Editing an antibody Fv against the Holliday junction resolvase RusA

The target is RusA, a prophage-encoded Holliday junction resolvase from Paracoccaceae.

Target sequence: MIVARIILPWPPSNLSPNGSQKGLRGKRASARAYKATCAAIMREKGRAVQKLPAGAVVERVTLTYCPPPRVRLNGYDFDNMGKRMKQGLDALAEAIGVDDGEWLELLQKRGERCRDGAVIVEIEVGE

Starting Fv, with the heavy chain (HC) and light chain (LC) each numbered sequentially: VH: QVQLQESGGGLVNLGGSMTLSCVASGFTFSNHIMSWVRQTPEKTLELVAAIWPDGNFIYYPDTLKGRVTISRDNAKKTLYLQMSSLNFEDTALYYCARNRRGSYAFDYWGQGTTVTVSS VL: DIELTQSPPSLPVSLGDQVSISCRSSQSVVDDRGTNMLHWYLQKPGQSPKLVIYKASIRASGVPDRFSGSGSGTDFTLKISRVAAEDLGLYFCSQSLIAPQTFGSGTKLEIK

This is the structural model for those sequences.
């Protein structure tokens, strides 16, 4: 059963692994800001992500990518997005108390385009 | 025959506490997610809490977190609900329900136990 | 939370009528395998709810074949051919894709 559904902002493009060395300071700042934003969303009332009890099995985490209008539908790939989402997933792992190395499956999907872009994150706990 | 029997309801003062129990029979209790579902006087149905087979995961709706505790004793085939800081909105008929494997549908319900919060 | 909107809220009938009850979800209730995680319950007067249809279209054990469920995604229908007296009561749809499981507001099936 899906026990949490979180809408995260579209990750900054400068978090791509192909970023220039001249942008390294900006990349570190963007990574910290993105992680902080994701963590704040996970703590909001009405959207709070539950810390999972010890021994809980995260069966699947699903990332659904919903690009903003400026991003072409084929203008991103899952490898690049996975790397751009690293700080968002770190925030999630901290919020639920289960390291991403212990998640049984990580699924990436293409979603519908939306005004500001989004990444929908769903957490499934098995029965 | 699957049977679920709730008990422990009654009249309780505003801000009070109580514990509901549900005794199960006729199925392998330890294989199922078990839930508490309440029906308000307006007939609205609401999930109160759910607990996974080994107690390894518990779900509470945000509006009830911190005020309710679900637990289970698989050896006694018994489900529990502890409620505290009761308010008038907690007045309802409380059902014990079994979650069907795979679909999570509530495939069996008890007869319910009534909780009435008064001042 | 996924909201479920039922219509109509009340449905007066004569015995033997064919009826339909509608349920619409605020978002898709389809899982990653294409399964509709939407279910229907009947609460007869003075009784607890009983499962009638699960996964949109599968009849629960002991449910007569005059009950059928259809729909996909966000729009679902429960149909009853030849309504019998034992079919009267309060009908709820429910979703189980995303916790908390939520219920529709109910449709009361009653005699004219």
């Amino acid at each position: 059963m899906i026990v949490a559904r979180i809408i995260l902002p579209w990750p900054p493009s400068n978090l791509s692994p192909n970023g220039s060395q001249k942008g390294l300071r900006g990349k570190r700042a963007s990574a910290r800001a993105y992680k902080a934003t994701c963590a704040a969303i996970m703590r909001e009332k009405g959207r709070a992500v539950q810390k999972l009890p010890a021994g809980a099995v995260v069966e699947r985490v699903t990332l659904t990518y919903c690009p903003p209008p400026r991003v072409r539908l084929n203008g991103y790939d899952f490898d690049n997005m996975g790397k751009r989402m690293k700080q968002g997933l770190d925030a999630l792992a901290e919020a639920i108390g289960v390291d991403d190395g212990e998640w049984l499956e990580l699924l990436q999907k293409r979603g519908e385009r939306c005004r500001d872009g989004a990444v929908i994150v769903e957490i499934e706990v098995g029965e | 025959q699957v049977q679920l029997q709730e008990s422990g309801g009654g009249l309780v003062n505003l801000g009070g506490s109580m514990t509901l129990s549900c005794v199960a029979s006729g199925f392998t209790f330890s294989n199922h997610i078990m839930s508490w579902v309440r029906q308000t006087p307006e007939k609205t149905l609401e999930l109160v809490a759910a607990i996974w087979p080994d107690g390894n995961f518990i779900y509470y709706p945000d509006t009830l977190k911190g005020r309710v505790t679900i637990s289970r004793d698989n050896a006694k085939k018994t489900l529990y609900l502890q409620m505290s800081s009761l308010n008038f909105e907690d007045t309802a008929l409380y059902y014990c329900a079994r979650n069907r494997r795979g679909s999570y549908a509530f495939d069996y319900w008890g007869q319910g136990t009534t909780v009435t919060v008064s001042s | 939370d996924i909201e479920l909107t039922q219509s109509p809220p009340s449905l007066p009938v004569s015995l033997g009528d064919q009826v339909s009850i509608s349920c619409r979800s605020s978002q898709s209730v389809v899982d990653d395998r294409g399964t509709n995680m939407l279910h229907w319950y009947l609460q007869k007067p003075g009784q607890s709810p009983k499962l009638v249809i699960y996964k949109a279209s599968i009849r629960a054990s002991g449910v007569p074949d005059r009950f059928s469920g259809s729909g996909s995604g966000t729009d679902f229908t429960l149909k009853i051919s030849r309504v019998a007296a034992e079919d009267l009561g309060l009908y709820f749809c429910s979703q189980s894709l995303i916790a908390p499981q939520t219920f529709g507001s109910g449709t009361k099936l009653e005699i004219k």

Every structure and binding outcome here is a computed prediction, and none is a measurement.

Round 1. The edits are HC Y59Q and LC L97K/I98F, with the starting Fv as the baseline. HC Tyr59, in CDR-H2, grazes the target's Val3 and Gln50. In CDR-L3, LC Leu97 and Ile98 rest against the target's Ile2, to which Leu97 also hydrogen-bonds backbone to backbone. The variant is predicted to bind worse and is dropped. The Ile2 contacts survive, and LC Lys97 gains a salt bridge to the target's Glu124, but the pose shifts. HC Trp52 leaves the target's Gly126 and Glu127, and HC Tyr104 loses its hydrogen bond to the target's Met1. These losses at the chain ends probably outweigh the new charge pair.

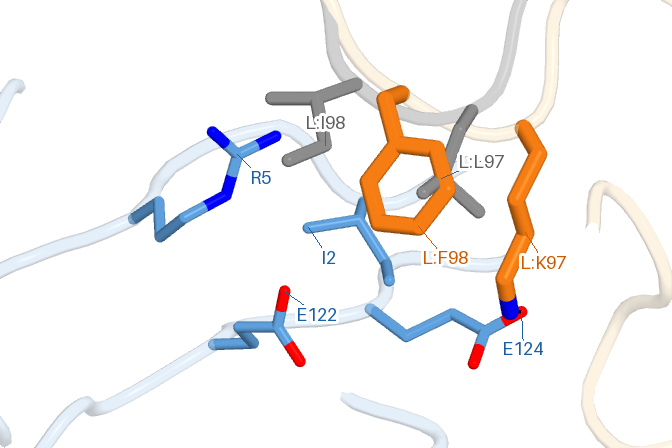
LC L97K/I98F beside Ile2, Arg5, Glu122 and Glu124, with old side chains gray, new ones orange and target residues blue. In every panel, a dashed line is a polar contact in that particular model; only those that persist from model to model count as bonds in the text.

Round 2. Next comes HC W52M/G102K. HC Trp52 lies against the target's Met1, Val3 and Glu127 and hydrogen-bonds to the Gly126 backbone, while the backbone of HC Gly102, in CDR-H3, bonds to Glu127. The predicted effect is strongly negative, so the baseline stands. No reliable placement emerges, which leaves no new contacts to read. Methionine lacks the indole's broad face and NH donor, and lysine may not fit where glycine does, so either edit could be responsible.

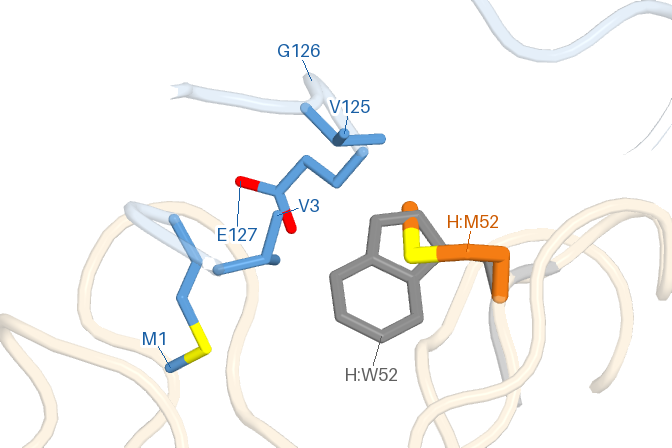
HC W52M, laid onto the baseline pose, near the target's Met1, Val3, Gly126 and Glu127.

Round 3. HC Y104F is paired with LC L97I. HC Tyr104, in CDR-H3, contacts the target's Met1 and Glu127 and hydrogen-bonds to the Met1 backbone; LC Leu97 leans on the target's Ile2. This design is expected to be a weaker binder and is set aside. HC Phe104 keeps the ring contacts without the hydrogen bond. LC Ile97 keeps its backbone bond but no longer packs against Ile2, perhaps because it branches too close to the main chain. The two losses cannot be separated here.

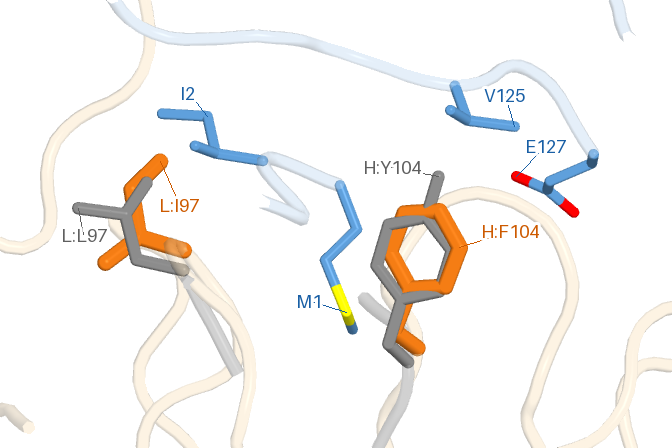
HC Y104F and LC L97I with the target's Met1, Ile2, Val125 and Glu127.

Round 4. The edits are HC P53K and LC D32N. HC Pro53, in CDR-H2, has no consistent target contact, whereas LC Asp32, in CDR-L1, forms a salt bridge with the target's Arg60. The pair is predicted to be advantageous and becomes the baseline. HC Lys53 reaches the target's Glu127. LC Asn32 trades the salt bridge for hydrogen bonds to the target's Thr62 and Lys109 and contact with Leu107, while HC Trp52 slips off the target's Val3. A positive side chain beside the acidic C-terminus plausibly helps, though no salt bridge appears there and the gain may come from either edit.

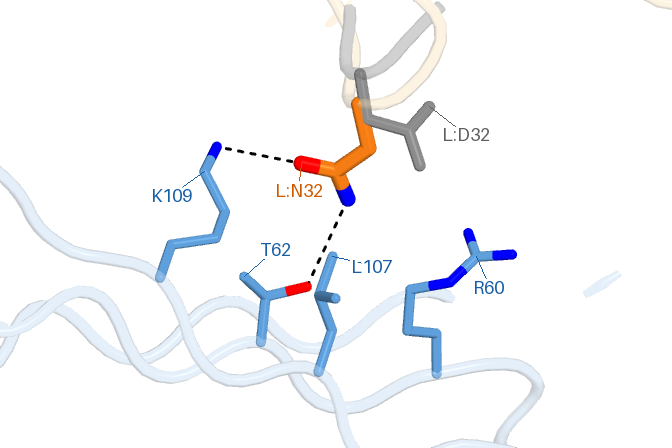
LC D32N among the target's Arg60, Thr62, Leu107 and Lys109.

Round 5. In HC I33L/Y59F, the CDR-H1 residue Ile33 starts out against the target's Glu127, and Tyr59 only brushes the target's Val3. Predicted binding is essentially unchanged, and the baseline is kept. Both replacements make the same contacts as before, and HC Trp52 regains Val3. The hydroxyl of HC Tyr59 appears to contribute little.

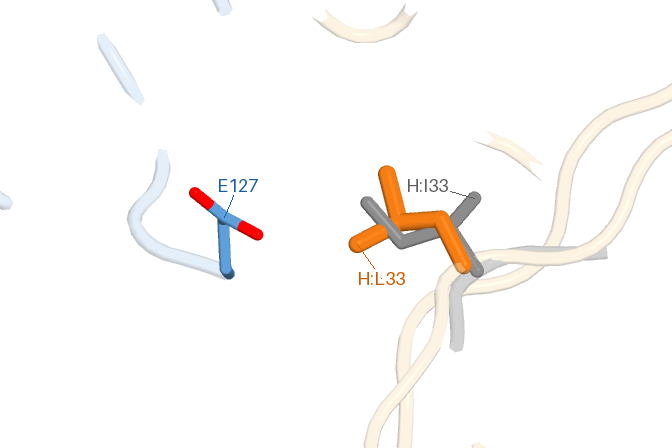
HC I33L next to the target's Glu127.

Round 6. This round tests LC Q27Y/I98A. LC Gln27, in CDR-L1, hydrogen-bonds to the target's Arg5, and LC Ile98 now touches both Ile2 and Arg5 of the target. The edits are predicted to be tolerated, with no gain, and are not carried forward. LC Tyr27 lies against Arg5 and hydrogen-bonds to the target's Glu122, while LC Ala98 retains only Ile2. The backbone of HC Ile58 also loses a hydrogen bond to the target's Gln50. Gains and losses may simply cancel.

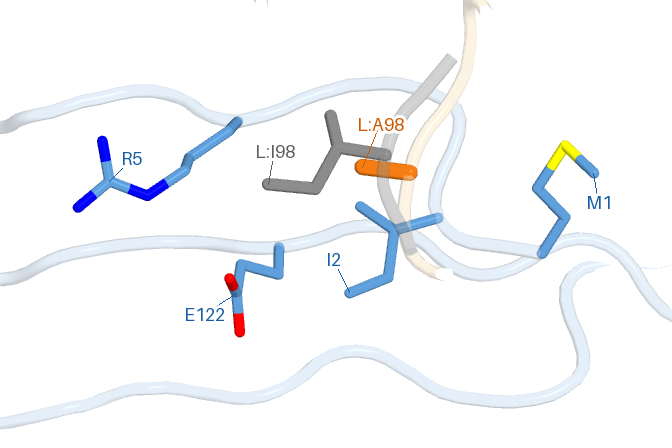
LC I98A with the target's Met1, Ile2, Arg5 and Glu122.

Round 7. LC Q27E alone replaces the amide that hydrogen-bonds to the target's Arg5. The variant is more likely to bind, by the model, and takes over as the baseline. LC Glu27 forms a salt bridge with Arg5, and HC Asn56 picks up a hydrogen bond to the backbone of the target's Gly55. This gain belongs to a single edit. Glutamate has nearly the shape of glutamine, so the likely reason is its charge, which complements the arginine on this strand.

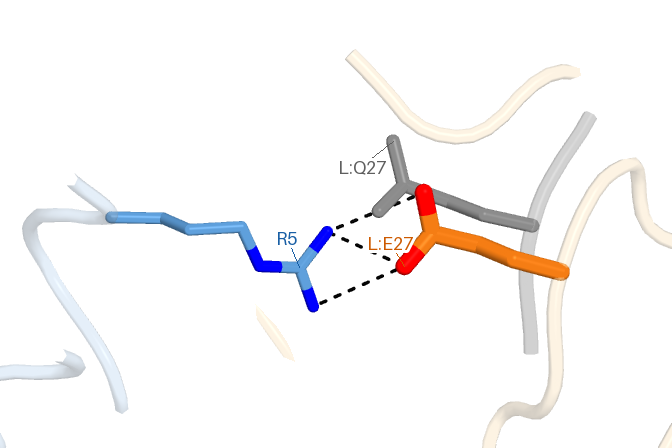
LC Q27E facing the target's Arg5.

Round 8. HC Y104F returns, now with LC N32H/L97F. HC Tyr104 sits against the target's Met1 and Glu127 and bonds to the Met1 backbone. LC Asn32 touches the target's Leu107 and hydrogen-bonds to Lys109, and LC Leu97 lies on the target's Ile2. The combination is predicted to bind better and is the new baseline. LC His32 lies along the target's Arg60 and hydrogen-bonds to it, and LC Phe97 holds both the packing and the backbone bond at Ile2. HC Phe104 again gives up its hydrogen bond, and HC Asn56 loses the one it just gained. No edit can be credited alone, but the HC Tyr104 hydroxyl looks dispensable, which shifts suspicion for round 3 toward LC L97I.

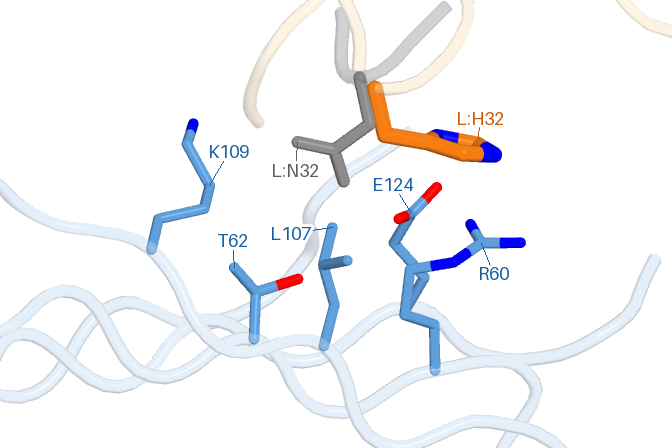
LC N32H near the target's Arg60, Thr62, Leu107, Lys109 and Glu124.

Round 9. The edits are HC F57L and LC R33F. HC Phe57, in CDR-H2, covers a hydrophobic patch formed by the target's Val3, Leu52 and Val125. LC Arg33, in CDR-L1, sits close to the like-charged Arg60 of the target. The result is expected to be a much weaker binder and is discarded. HC Leu57 reaches only Val125, and LC Phe33 makes just a glancing contact with Arg60. Uncovering the patch is the likelier cause, and any relief of charge repulsion does not make up for it.

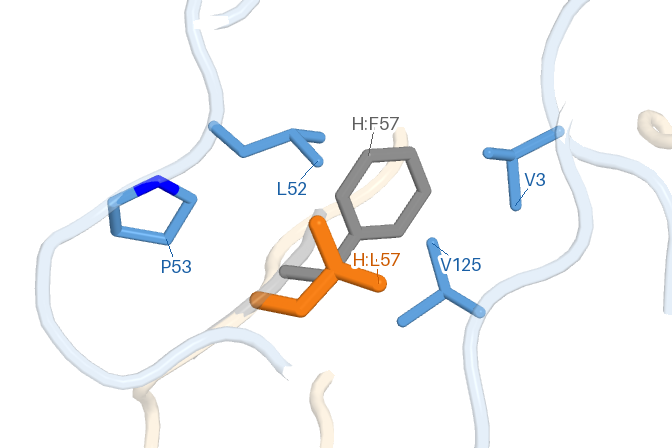
HC F57L by the target's Val3, Leu52, Pro53 and Val125.

Round 10. LC I98L changes a side chain that rests against the target's Ile2 and Arg5. The predicted effect is neutral, so the baseline stays. LC Leu98 keeps both contacts, and LC Arg33 moves away from the target's Arg60 without evident benefit. Together with the alanine in round 6, this suggests that LC position 98 is fairly permissive.

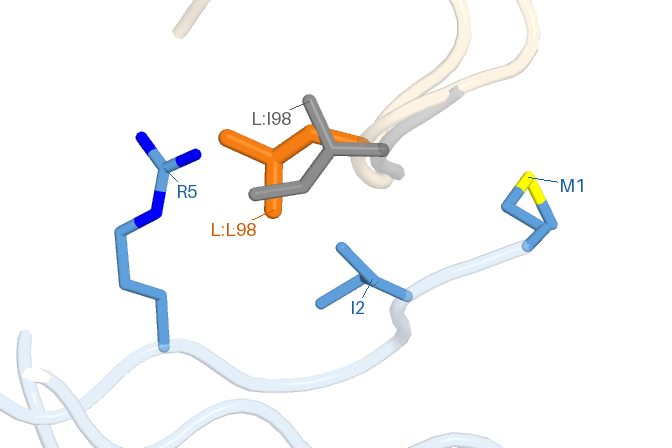
LC I98L alongside the target's Met1, Ile2 and Arg5.

Round 11. HC I33H/F104H is combined with LC R33S. HC Ile33 and Phe104 both contact the target's Glu127, Phe104 also lies against Met1, and LC Arg33 is near the target's Arg60. The set is predicted to be severely damaging and is not kept. HC His104 retains its contacts and adds a hydrogen bond to Glu127, but HC His33 only skims that residue and LC Ser33 has no lasting partner. HC Trp52 also comes off Met1 and Glu127, and HC Lys53 off Glu127. The polar rings may unsettle the packing around the termini. Both variants lacking LC Arg33 have fared badly, so a role for it cannot be excluded.

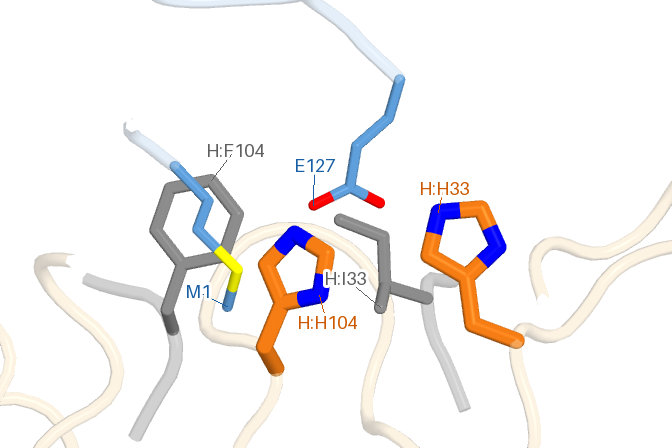
HC I33H/F104H with the target's Met1 and Glu127.

Round 12. Here HC K53N/F57W accompanies LC I98L. HC Lys53 touches the target's Glu127, HC Phe57 covers its Val3, Leu52 and Val125, and LC Ile98 meets its Ile2 and Arg5. This variant is far less likely to bind, by the model, leaving the baseline in place. HC Asn53 loses the target, and HC Trp57 keeps Val3 and Leu52 but exchanges Val125 for the target's Gln50, Lys51 and Pro53. HC Trp52 loses Gly126 and Glu127, and LC His32 its hydrogen bond to the target's Arg60. LC Leu98 keeps its contacts and was neutral alone, which implicates the HC edits. They seem to draw CDR-H2 toward the target's loop and away from its C-terminus.

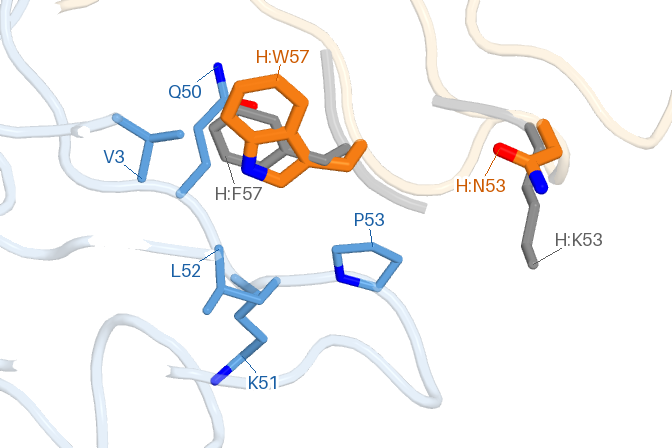
HC K53N/F57W, with the old binder laid onto the new pose, near the target's Val3, Gln50, Lys51, Leu52 and Pro53.

Round 13. The edits are HC R101L and LC S96R. HC Arg101, in CDR-H3, only just reaches the target's Glu127, and LC Ser96, in CDR-L3, is at the edge of the target's Met1. The design is predicted to bind much worse and is dropped. It yields no dependable complex, and the faint original contacts do not explain so large a loss. Arginine might crowd Met1, or either edit might reshape its loop.

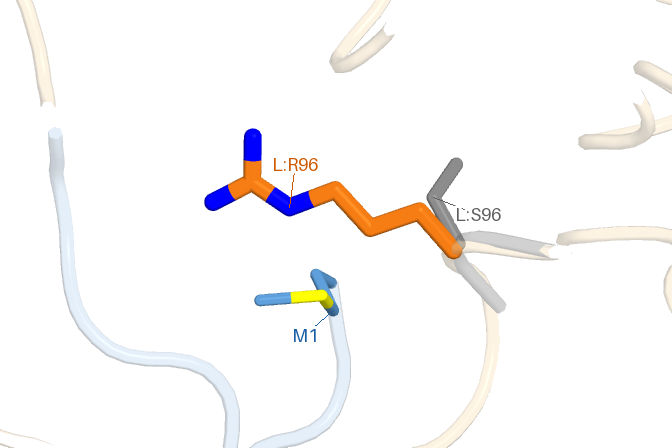
LC S96R, laid onto the baseline pose, beside the target's Met1.

Round 14. HC F104G is paired with LC A99K. HC Phe104 lies against the target's Met1 and Glu127. LC Ala99, in CDR-L3, touches Met1 and shares a backbone hydrogen bond with the target's Ile2. The predicted effect is sharply negative, and the baseline holds. LC Lys99 keeps those contacts and adds the target's Val3, but HC Gly104 scarcely meets Met1, and HC Trp52 loses it too. Removing the ring probably opens the pocket around the methionine, although a lysine in these greasy surroundings may also cost something.

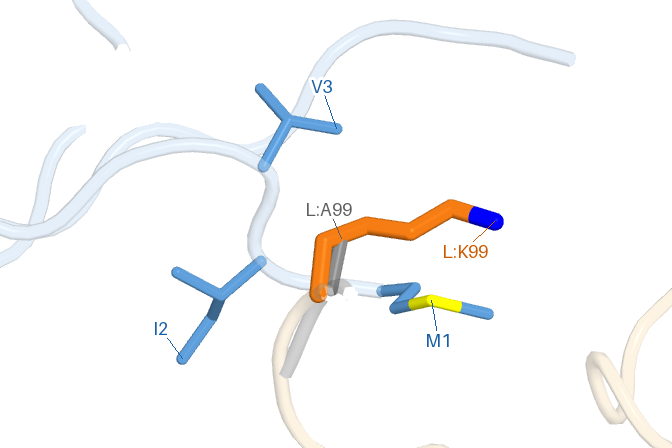
LC A99K against the target's Met1, Ile2 and Val3.

The best design is the baseline from round 8, which carries HC P53K/Y104F and LC Q27E/D32H/L97F relative to the start. It is expected to be a much stronger binder than the starting Fv, and its interface is modelled with confidence.

Final sequences: VH: QVQLQESGGGLVNLGGSMTLSCVASGFTFSNHIMSWVRQTPEKTLELVAAIWKDGNFIYYPDTLKGRVTISRDNAKKTLYLQMSSLNFEDTALYYCARNRRGSFAFDYWGQGTTVTVSS VL: DIELTQSPPSLPVSLGDQVSISCRSSESVVDHRGTNMLHWYLQKPGQSPKLVIYKASIRASGVPDRFSGSGSGTDFTLKISRVAAEDLGLYFCSQSFIAPQTFGSGTKLEIK

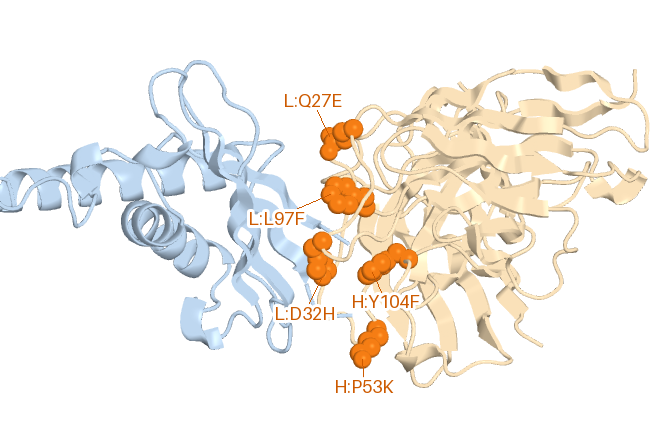
The final complex, with the target pale blue, the binder pale orange and side chains that differ from the start as orange spheres.

The predictions favor a binder that holds both ends of the target chain together. Aromatic rings at HC Trp52 and Phe104 span the target's Met1 and Glu127, while HC Ile33, Lys53 and the Gly102 backbone help hold Glu127. CDR-L3 bonds to the backbone of the target's Ile2 through LC positions 97 and 99, with phenylalanine or leucine at 97 packing against its side chain. At HC 57, phenylalanine covers the target's Val3, Leu52 and Val125 together, as neither leucine nor tryptophan does.

Around that core, the best-supported preference is glutamate at LC 27, opposite the target's Arg5. The target's Arg60 does not seem to need an acid, and histidine at LC 32 suits it in the best design. LC 98 accepts modest changes, as do HC 33 and 59 if the swaps are conservative. Although the evidence comes from combined edits, the predictions argue against stripping or polarizing the hydrophobic side chains around the termini, putting long basic residues at HC 102 or LC 96 and 99, and gaining a peripheral contact at the expense of the grip on the target's Met1 and Glu127.